Biochemist: The target is the bacterial dihydrolipoyllysine-residue succinyltransferase component of the 2-oxoglutarate dehydrogenase complex.

Target sequence: MKVVMPQLGMTMQEGTLEKWLVKDGDTVEKGQPMMEITTEKLTNEIECPESGVIKLLAAEGDIIPCGGDVAEIG

Starting nanobody, numbered sequentially: QWQLVESGGGLVQAGGSLRLSCTASGRTGGRSATGWYRQTAGNEREWVAFILSSGITFYADSVKGRFTISRDNAKNTVYLQMNSLKPEDTAVYYCARRVYDRSERRLYSYWGQGTPVTVSS

Backbone model:
């Protein structure tokens, strides 16, 4: 399952991946915090949408458009 | 100090192609994203394509398979190859460079002046 940069507001077009809260290859649970993102307005904590083994596709500091892939949970 | 210069816009018939260029003057170090946004009258700018300093690319669904973003680091230039153009692609296209400063947690944004693209039917 691809995890994408979420759109947290109507005018948001991209966010910055501030910090990973999990490591590449971790087994994660649905609802577990996975990353912090920074937008023009706020820093938000984003939770895993599914359980499984996570693969990180983006790096801390990357600017990712909404809908852009950041991770994969398999 | 940072200056982005777009070129390559113009009038083209549907089905045609254009290549947009965005050349930056100044240094390109650090973690950044360079990309293209477009804006139609009465609407907000929407992102079109990004290329990260790592080389990873992103495309909006509306242009996927038709547009290709690339860069030439030696020329400090990012290109947008636009193929199979549709009237819906008509917009002012803006080049933007986004630089994230992690120590200050601050996003710096640099925008070009915009280059109009008109796709006639």
């Amino acid at each position: 399952m691809k995890v994408v940069m979420p759109q947290l507001g109507m005018t948001m077009q991209e966010g910055t991946l501030e910090k990973w809260l999990v490591k590449d290859g971790d087994t994660v649970e649905k609802g577990q915090p996975m990353m912090e993102i920074t937008t023009e307005k706020l820093t938000n904590e984003i939770e895993c949408p599914e359980s499984g083994v996570i693969k990180l596709l983006a790096a801390e500091g990357d600017i990712i458009p909404c809908g852009g892939d950041v991770a994969e949970i398999g | 100090q940072w200056q982005l210069v777009e070129s390559g816009g113009g009038l083209v018939q549907a089905g045609g192609s254009l290549r947009l260029s965005c050349t930056a003057s100044g240094r390109t170090g650090g973690r950044s994203a360079t990309g293209w946004y477009r804006q139609t009258a009465g609407n907000e700018r929407e992102w079109v394509a990004f290329i990260l300093s790592s080389g990873i690319t992103f495309y909006a669904d509306s242009v996927k398979g038709r547009f290709t973003i690339s860069r030439d680091n030696a020329k400090n230039t990012v290109y947008l190859q636009m193929n199979s153009l549709k009237p819906e692609d008509t917009a002012v296209y803006y080049c933007a460079r986004r630089v994230y400063d992690r120590s200050e947690r601050r996003l710096y944004s640099y925008w070009g002046q915009g280059t109009p693209v008109t796709v006639s039917s």

All structures and binding outcomes here are computed predictions, not measurements.

What do the binder mutations R102->S and R105->M do?

Structural biologist: In CDR3, R102 pairs with target E60 and hydrogen-bonds to the backbone of target E18, whose side chain pairs with R105. The mutant is predicted to weaken binding. Its pose is uncertain, but removing positive charges beside acids plausibly hurts. The starting design stays the parent until something beats it.

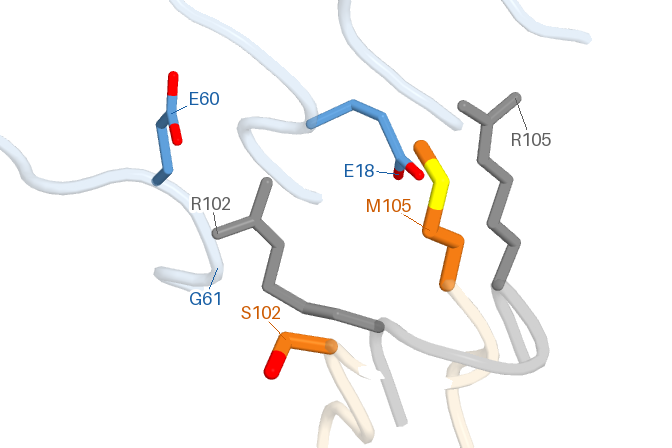
R102->S and R105->M near target E18, E60 and G61, with old side chains gray, new ones orange and target residues blue. The close-ups each come from a single predicted structure, whose polar contacts are dashed; some don't hold up in repeat predictions, and the text doesn't count them.

Biochemist: And F58->I with R98->Q?

Structural biologist: F58 in CDR2 rests against target I64, P65 and G68, while R98 in CDR3 forms a salt bridge with target E14. This mutant is inferior by the score. Without a reliable pose, neither mutation can be singled out.

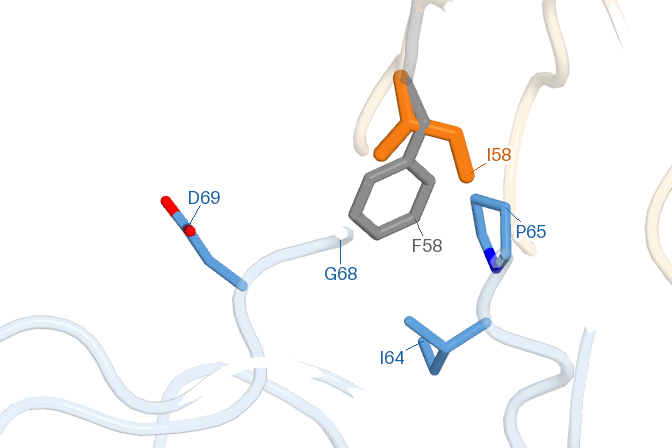
F58->I, overlaid on the parent's pose, near target I64, P65, G68 and D69.

Biochemist: What about R98->G and V99->Q?

Structural biologist: R98 pairs with target E14, and its neighbour V99 grazes target I63. The modelled interface deteriorates. The new contacts are unresolved, though glycine might loosen CDR3.

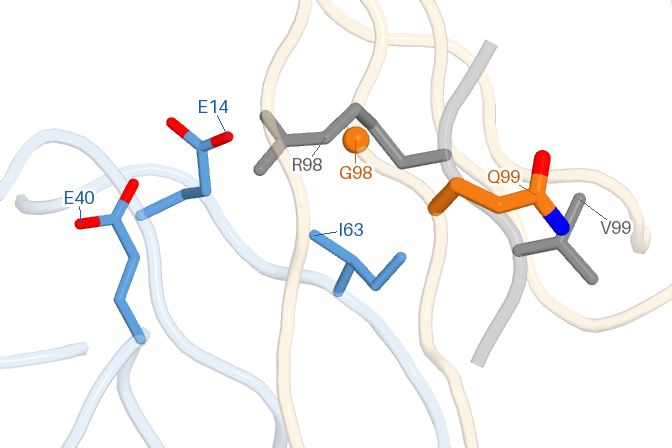
R98->G and V99->Q near target E14, E40 and I63.

Biochemist: S53->A alone?

Structural biologist: S53 in CDR2 has no lasting target contact. Predicted binding weakens, the pose is uncertain, and the contacts offer no explanation.

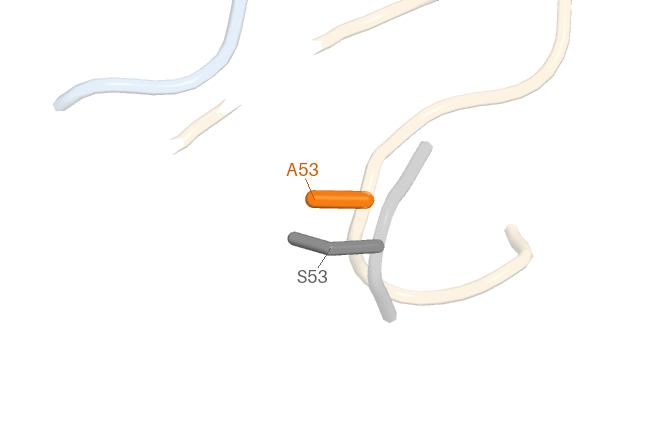
S53->A, with no target residue close enough to draw.

Biochemist: How about F58->Y with R102->L?

Structural biologist: F58 covers the patch around target P65, and R102 engages target E18 and E60. By the score, the pair is inferior. No dependable pose emerges; either the added hydroxyl or the lost charge could matter.

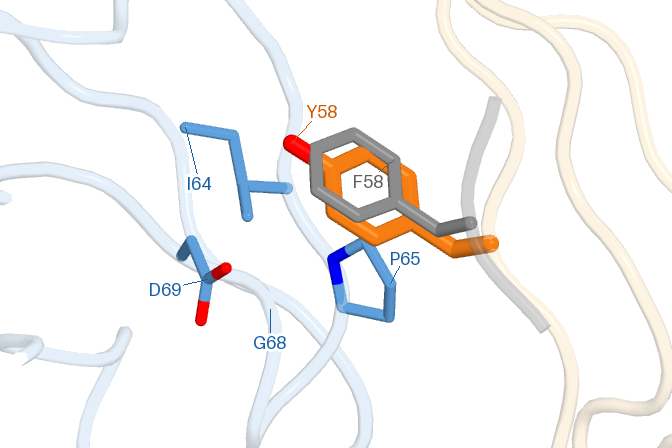
F58->Y beside target I64, P65, G68 and D69.

Biochemist: And F58->H with R98->T?

Structural biologist: These replace the ring on that same patch and the arginine at target E14. Binding is predicted to weaken. The mutant cannot be placed confidently, but polar histidine may suit the nonpolar patch less well.

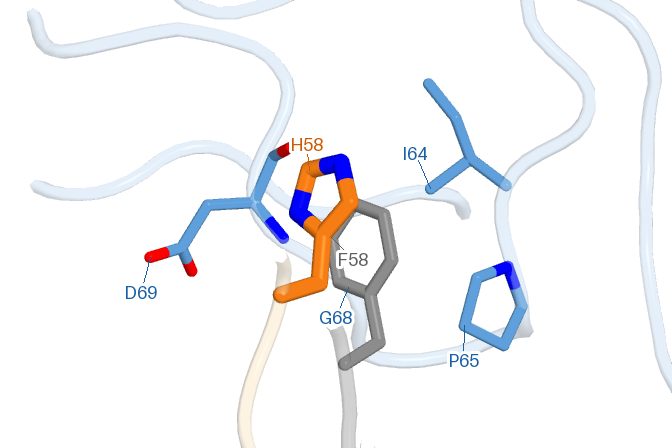
F58->H beside target I64, P65, G68 and D69.

Biochemist: What does L52->V do?

Structural biologist: L52 in CDR2 leans on target D62. With valine, the modelled interface deteriorates. Its placement is unclear, though the shorter side chain may not reach as far.

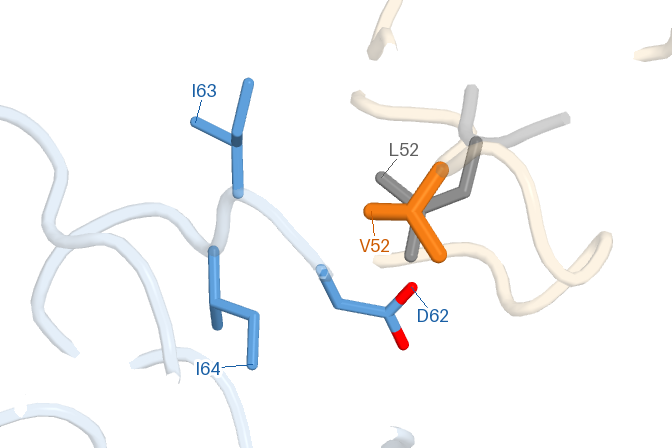
L52->V near target D62, I63 and I64.

Biochemist: And L52->M together with F50->V?

Structural biologist: L52 meets target D62, and F50, also in CDR2, lies against target E14 and P65. The score rates this mutant inferior. Losing the broad ring could leave a gap, but the geometry is unsettled and methionine may contribute.

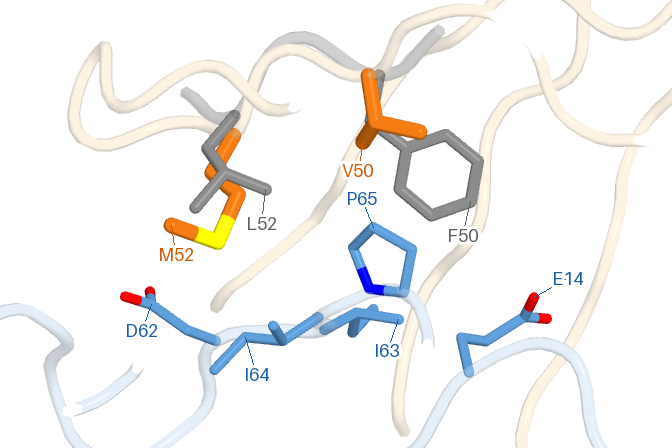
F50->V and L52->M near target E14, D62, I63, I64 and P65.

Biochemist: What of R98->Y with Y100->N?

Structural biologist: R98 pairs with target E14. Y100 in CDR3 touches target T16, E18 and I63, hydrogen-bonding to E18. The mutations are predicted to weaken binding. There is no trustworthy pose, but asparagine probably covers less surface than tyrosine.

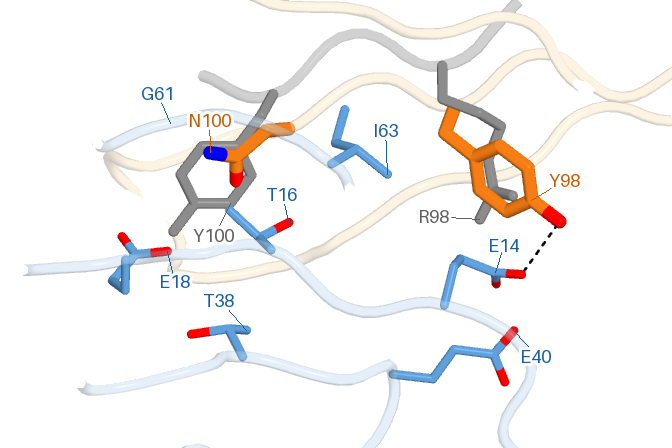
R98->Y and Y100->N near target E14, T16, E18 and I63.

Biochemist: T28->P?

Structural biologist: T28 in CDR1 makes no steady contact with the target. The score is essentially unchanged and the pose uncertain, so the parent keeps threonine.

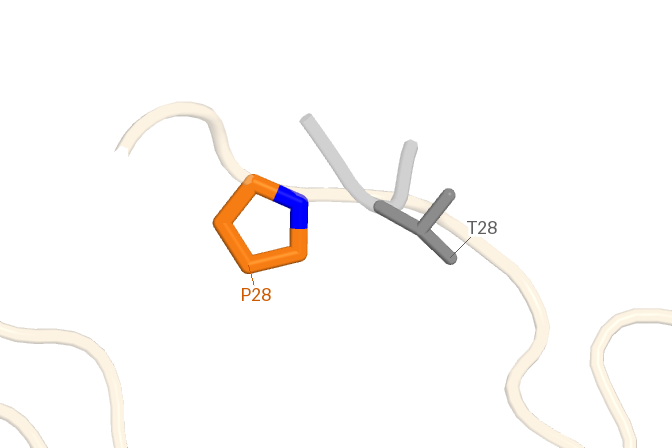
T28->P, overlaid on the parent's pose, with no target residue nearby.

Biochemist: How does F50->I with R102->N fare?

Structural biologist: F50 contacts target E14 and P65, while R102 reaches target E18 and E60. The modelled interface deteriorates, leaving no clear pose. Isoleucine, like valine, may substitute poorly for the flat ring, although neither appears alone.

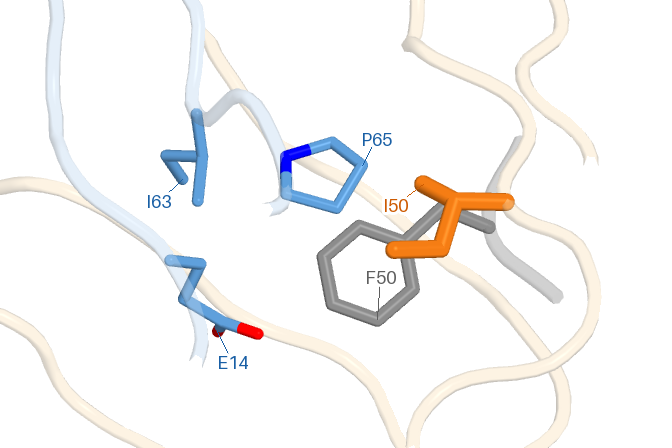
F50->I near target E14, I63 and P65.

Biochemist: And Y100->W by itself?

Structural biologist: Y100 sits against target T16, E18 and I63. Tryptophan is inferior by the score. Its contacts are uncertain, but it lacks the hydroxyl that likely bonds to E18.

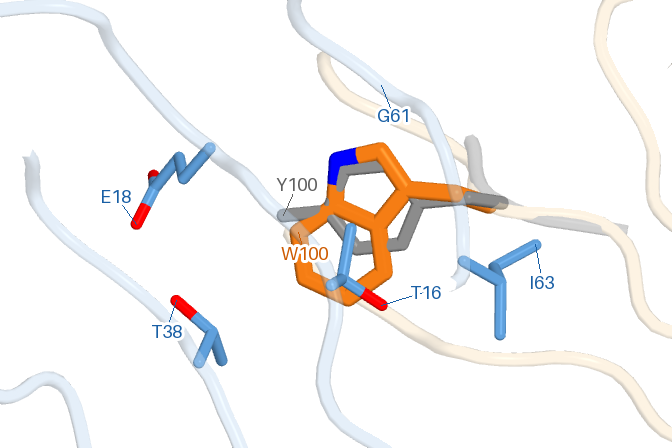
Y100->W near target T16, E18, T38, G61 and I63.

Biochemist: What about I56->R with R98->H?

Structural biologist: I56 in CDR2 only brushes target L57, and R98 has its salt bridge to target E14. The modelled interface improves greatly, and this mutant becomes the parent. R56 hydrogen-bonds to the backbones of target L57 and D69, and H98 settles against target I63. Binder Y37 gains packing with target Q13, while binder R45 loses its backbone bond there. Arginine's long reach and hydrogen-bond donors plausibly add an anchor, but the credit belongs to the pair.

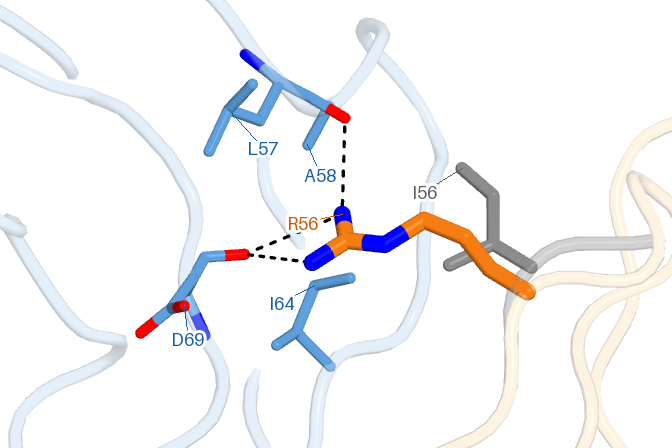
I56->R near target L57, A58, I64 and D69.

Biochemist: And L107->K on that parent?

Structural biologist: L107 in CDR3 touches target I63. Lysine is predicted to strengthen binding and is carried forward. It keeps that contact and adds a salt bridge to target E14, probably supplying the charge partner that R98 once provided. Elsewhere, binder R31 loses its bond to the target E60 backbone, and binder A33 leaves target I63.

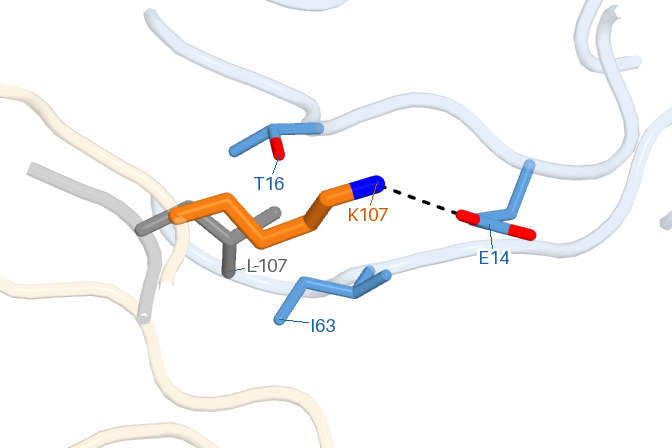
L107->K near target E14, T16 and I63.

Biochemist: What happens with F58->L and Y100->W?

Structural biologist: F58 spans target I64, P65 and G68. Y100 now touches target T16, E18 and G61, still bonding to E18. The mutant is far inferior by the score. L58 retains only G68, W100 adds target T38 but drops the hydrogen bond, and binder L52 loses target D62. Thinner packing and the missing bond may both contribute.

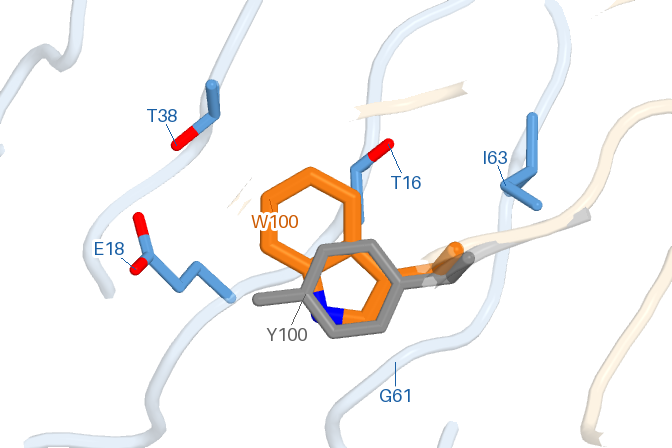
Y100->W beside target T16, E18, T38, G61 and I63.

Biochemist: And R31->Y with R56->I?

Structural biologist: R31 in CDR1 touches target G61 and pairs with target D62, while R56 holds the target backbone at L57 and D69. Predicted binding weakens. Y31 finds no stable partner and I56 merely skims L57, although binder S32 gains contact with target I63. Losing the arginines' polar contacts is the likely cost.

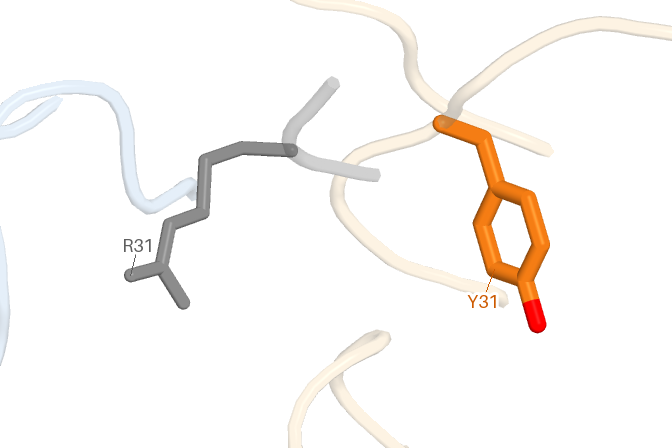
R31->Y, with the parent overlaid on the new pose and no target residue nearby.

Biochemist: How about G30->K with T57->I?

Structural biologist: Neither G30 in CDR1 nor T57 in CDR2 contacts the target consistently. The mutant is superior by the score and becomes the parent. The new residues make no steady contact either, so contacts do not explain the gain.

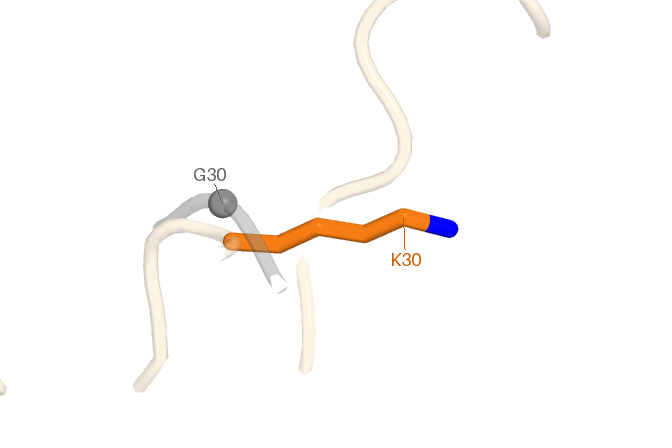
G30->K, with no target residue close enough to draw.

Biochemist: And F58->Y with H98->R?

Structural biologist: F58 lies on target I64, P65 and G68, and H98 on target I63. The modelled interface deteriorates sharply, so the parent stays. Y58 keeps the packing, also touches target D69 and bonds to its backbone, while R98 regains target E14. Binder Y100 gains target I63, but binder R56 loses its D69 bond, and binder W47 and F50 lose packing with target Q13 and E14, respectively. Y58 may compete with R56, and R98 with binder K107, for the same partners.

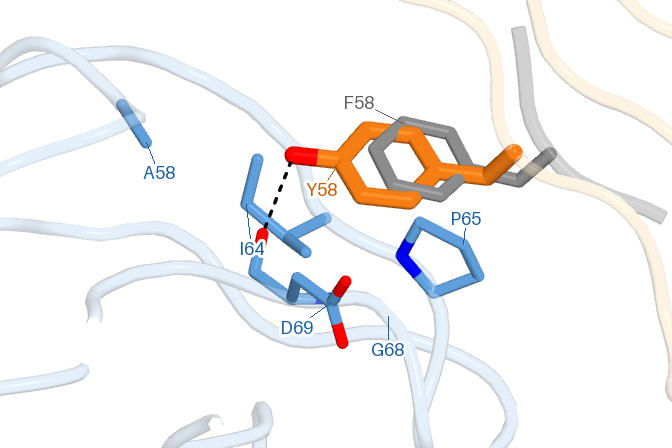
F58->Y near target A58, I64, P65, G68 and D69.

Biochemist: Which design is best overall?

Structural biologist: The one carrying G30->K, I56->R, T57->I, R98->H and L107->K, which has a confidently modelled interface and is far superior to the start by the score.

Its sequence: QWQLVESGGGLVQAGGSLRLSCTASGRTGKRSATGWYRQTAGNEREWVAFILSSGRIFYADSVKGRFTISRDNAKNTVYLQMNSLKPEDTAVYYCARHVYDRSERRKYSYWGQGTPVTVSS

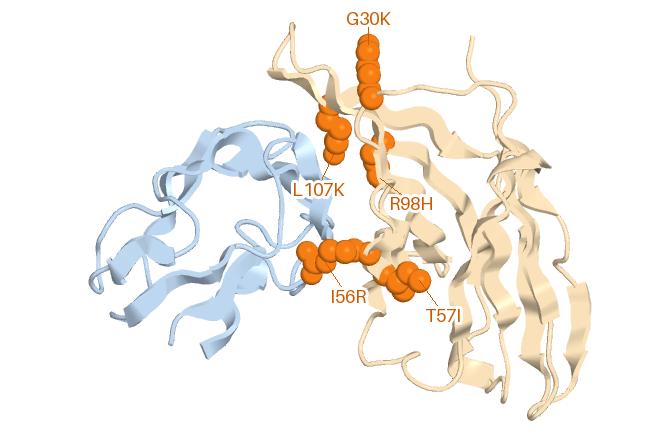
The final complex, with the target pale blue, the binder pale orange and side chains that differ from the start as orange spheres.

Biochemist: So what does this target want from a binder?

Structural biologist: The predictions favor positive side chains around a packed core. Binder R31, R105 and K107 pair with target D62, E18 and E14, respectively, and binder R56 grips the target backbone at L57 and D69. Of the gains, only K107's is isolated.

For packing, they favor binder F50 and F58 around target P65, L52 on target D62, H98 on target I63, and Y100 with its hydrogen bond to target E18. The binder's unchanged framework adds Y37 at target Q13 and E14, and W47 at target Q13, P65 and C66.

They disfavor shortening binder L52, replacing Y100 with tryptophan, and combinations that replace either phenylalanine or strip the outer arginines. They also suggest avoiding a new polar contact when another binder residue already serves that partner.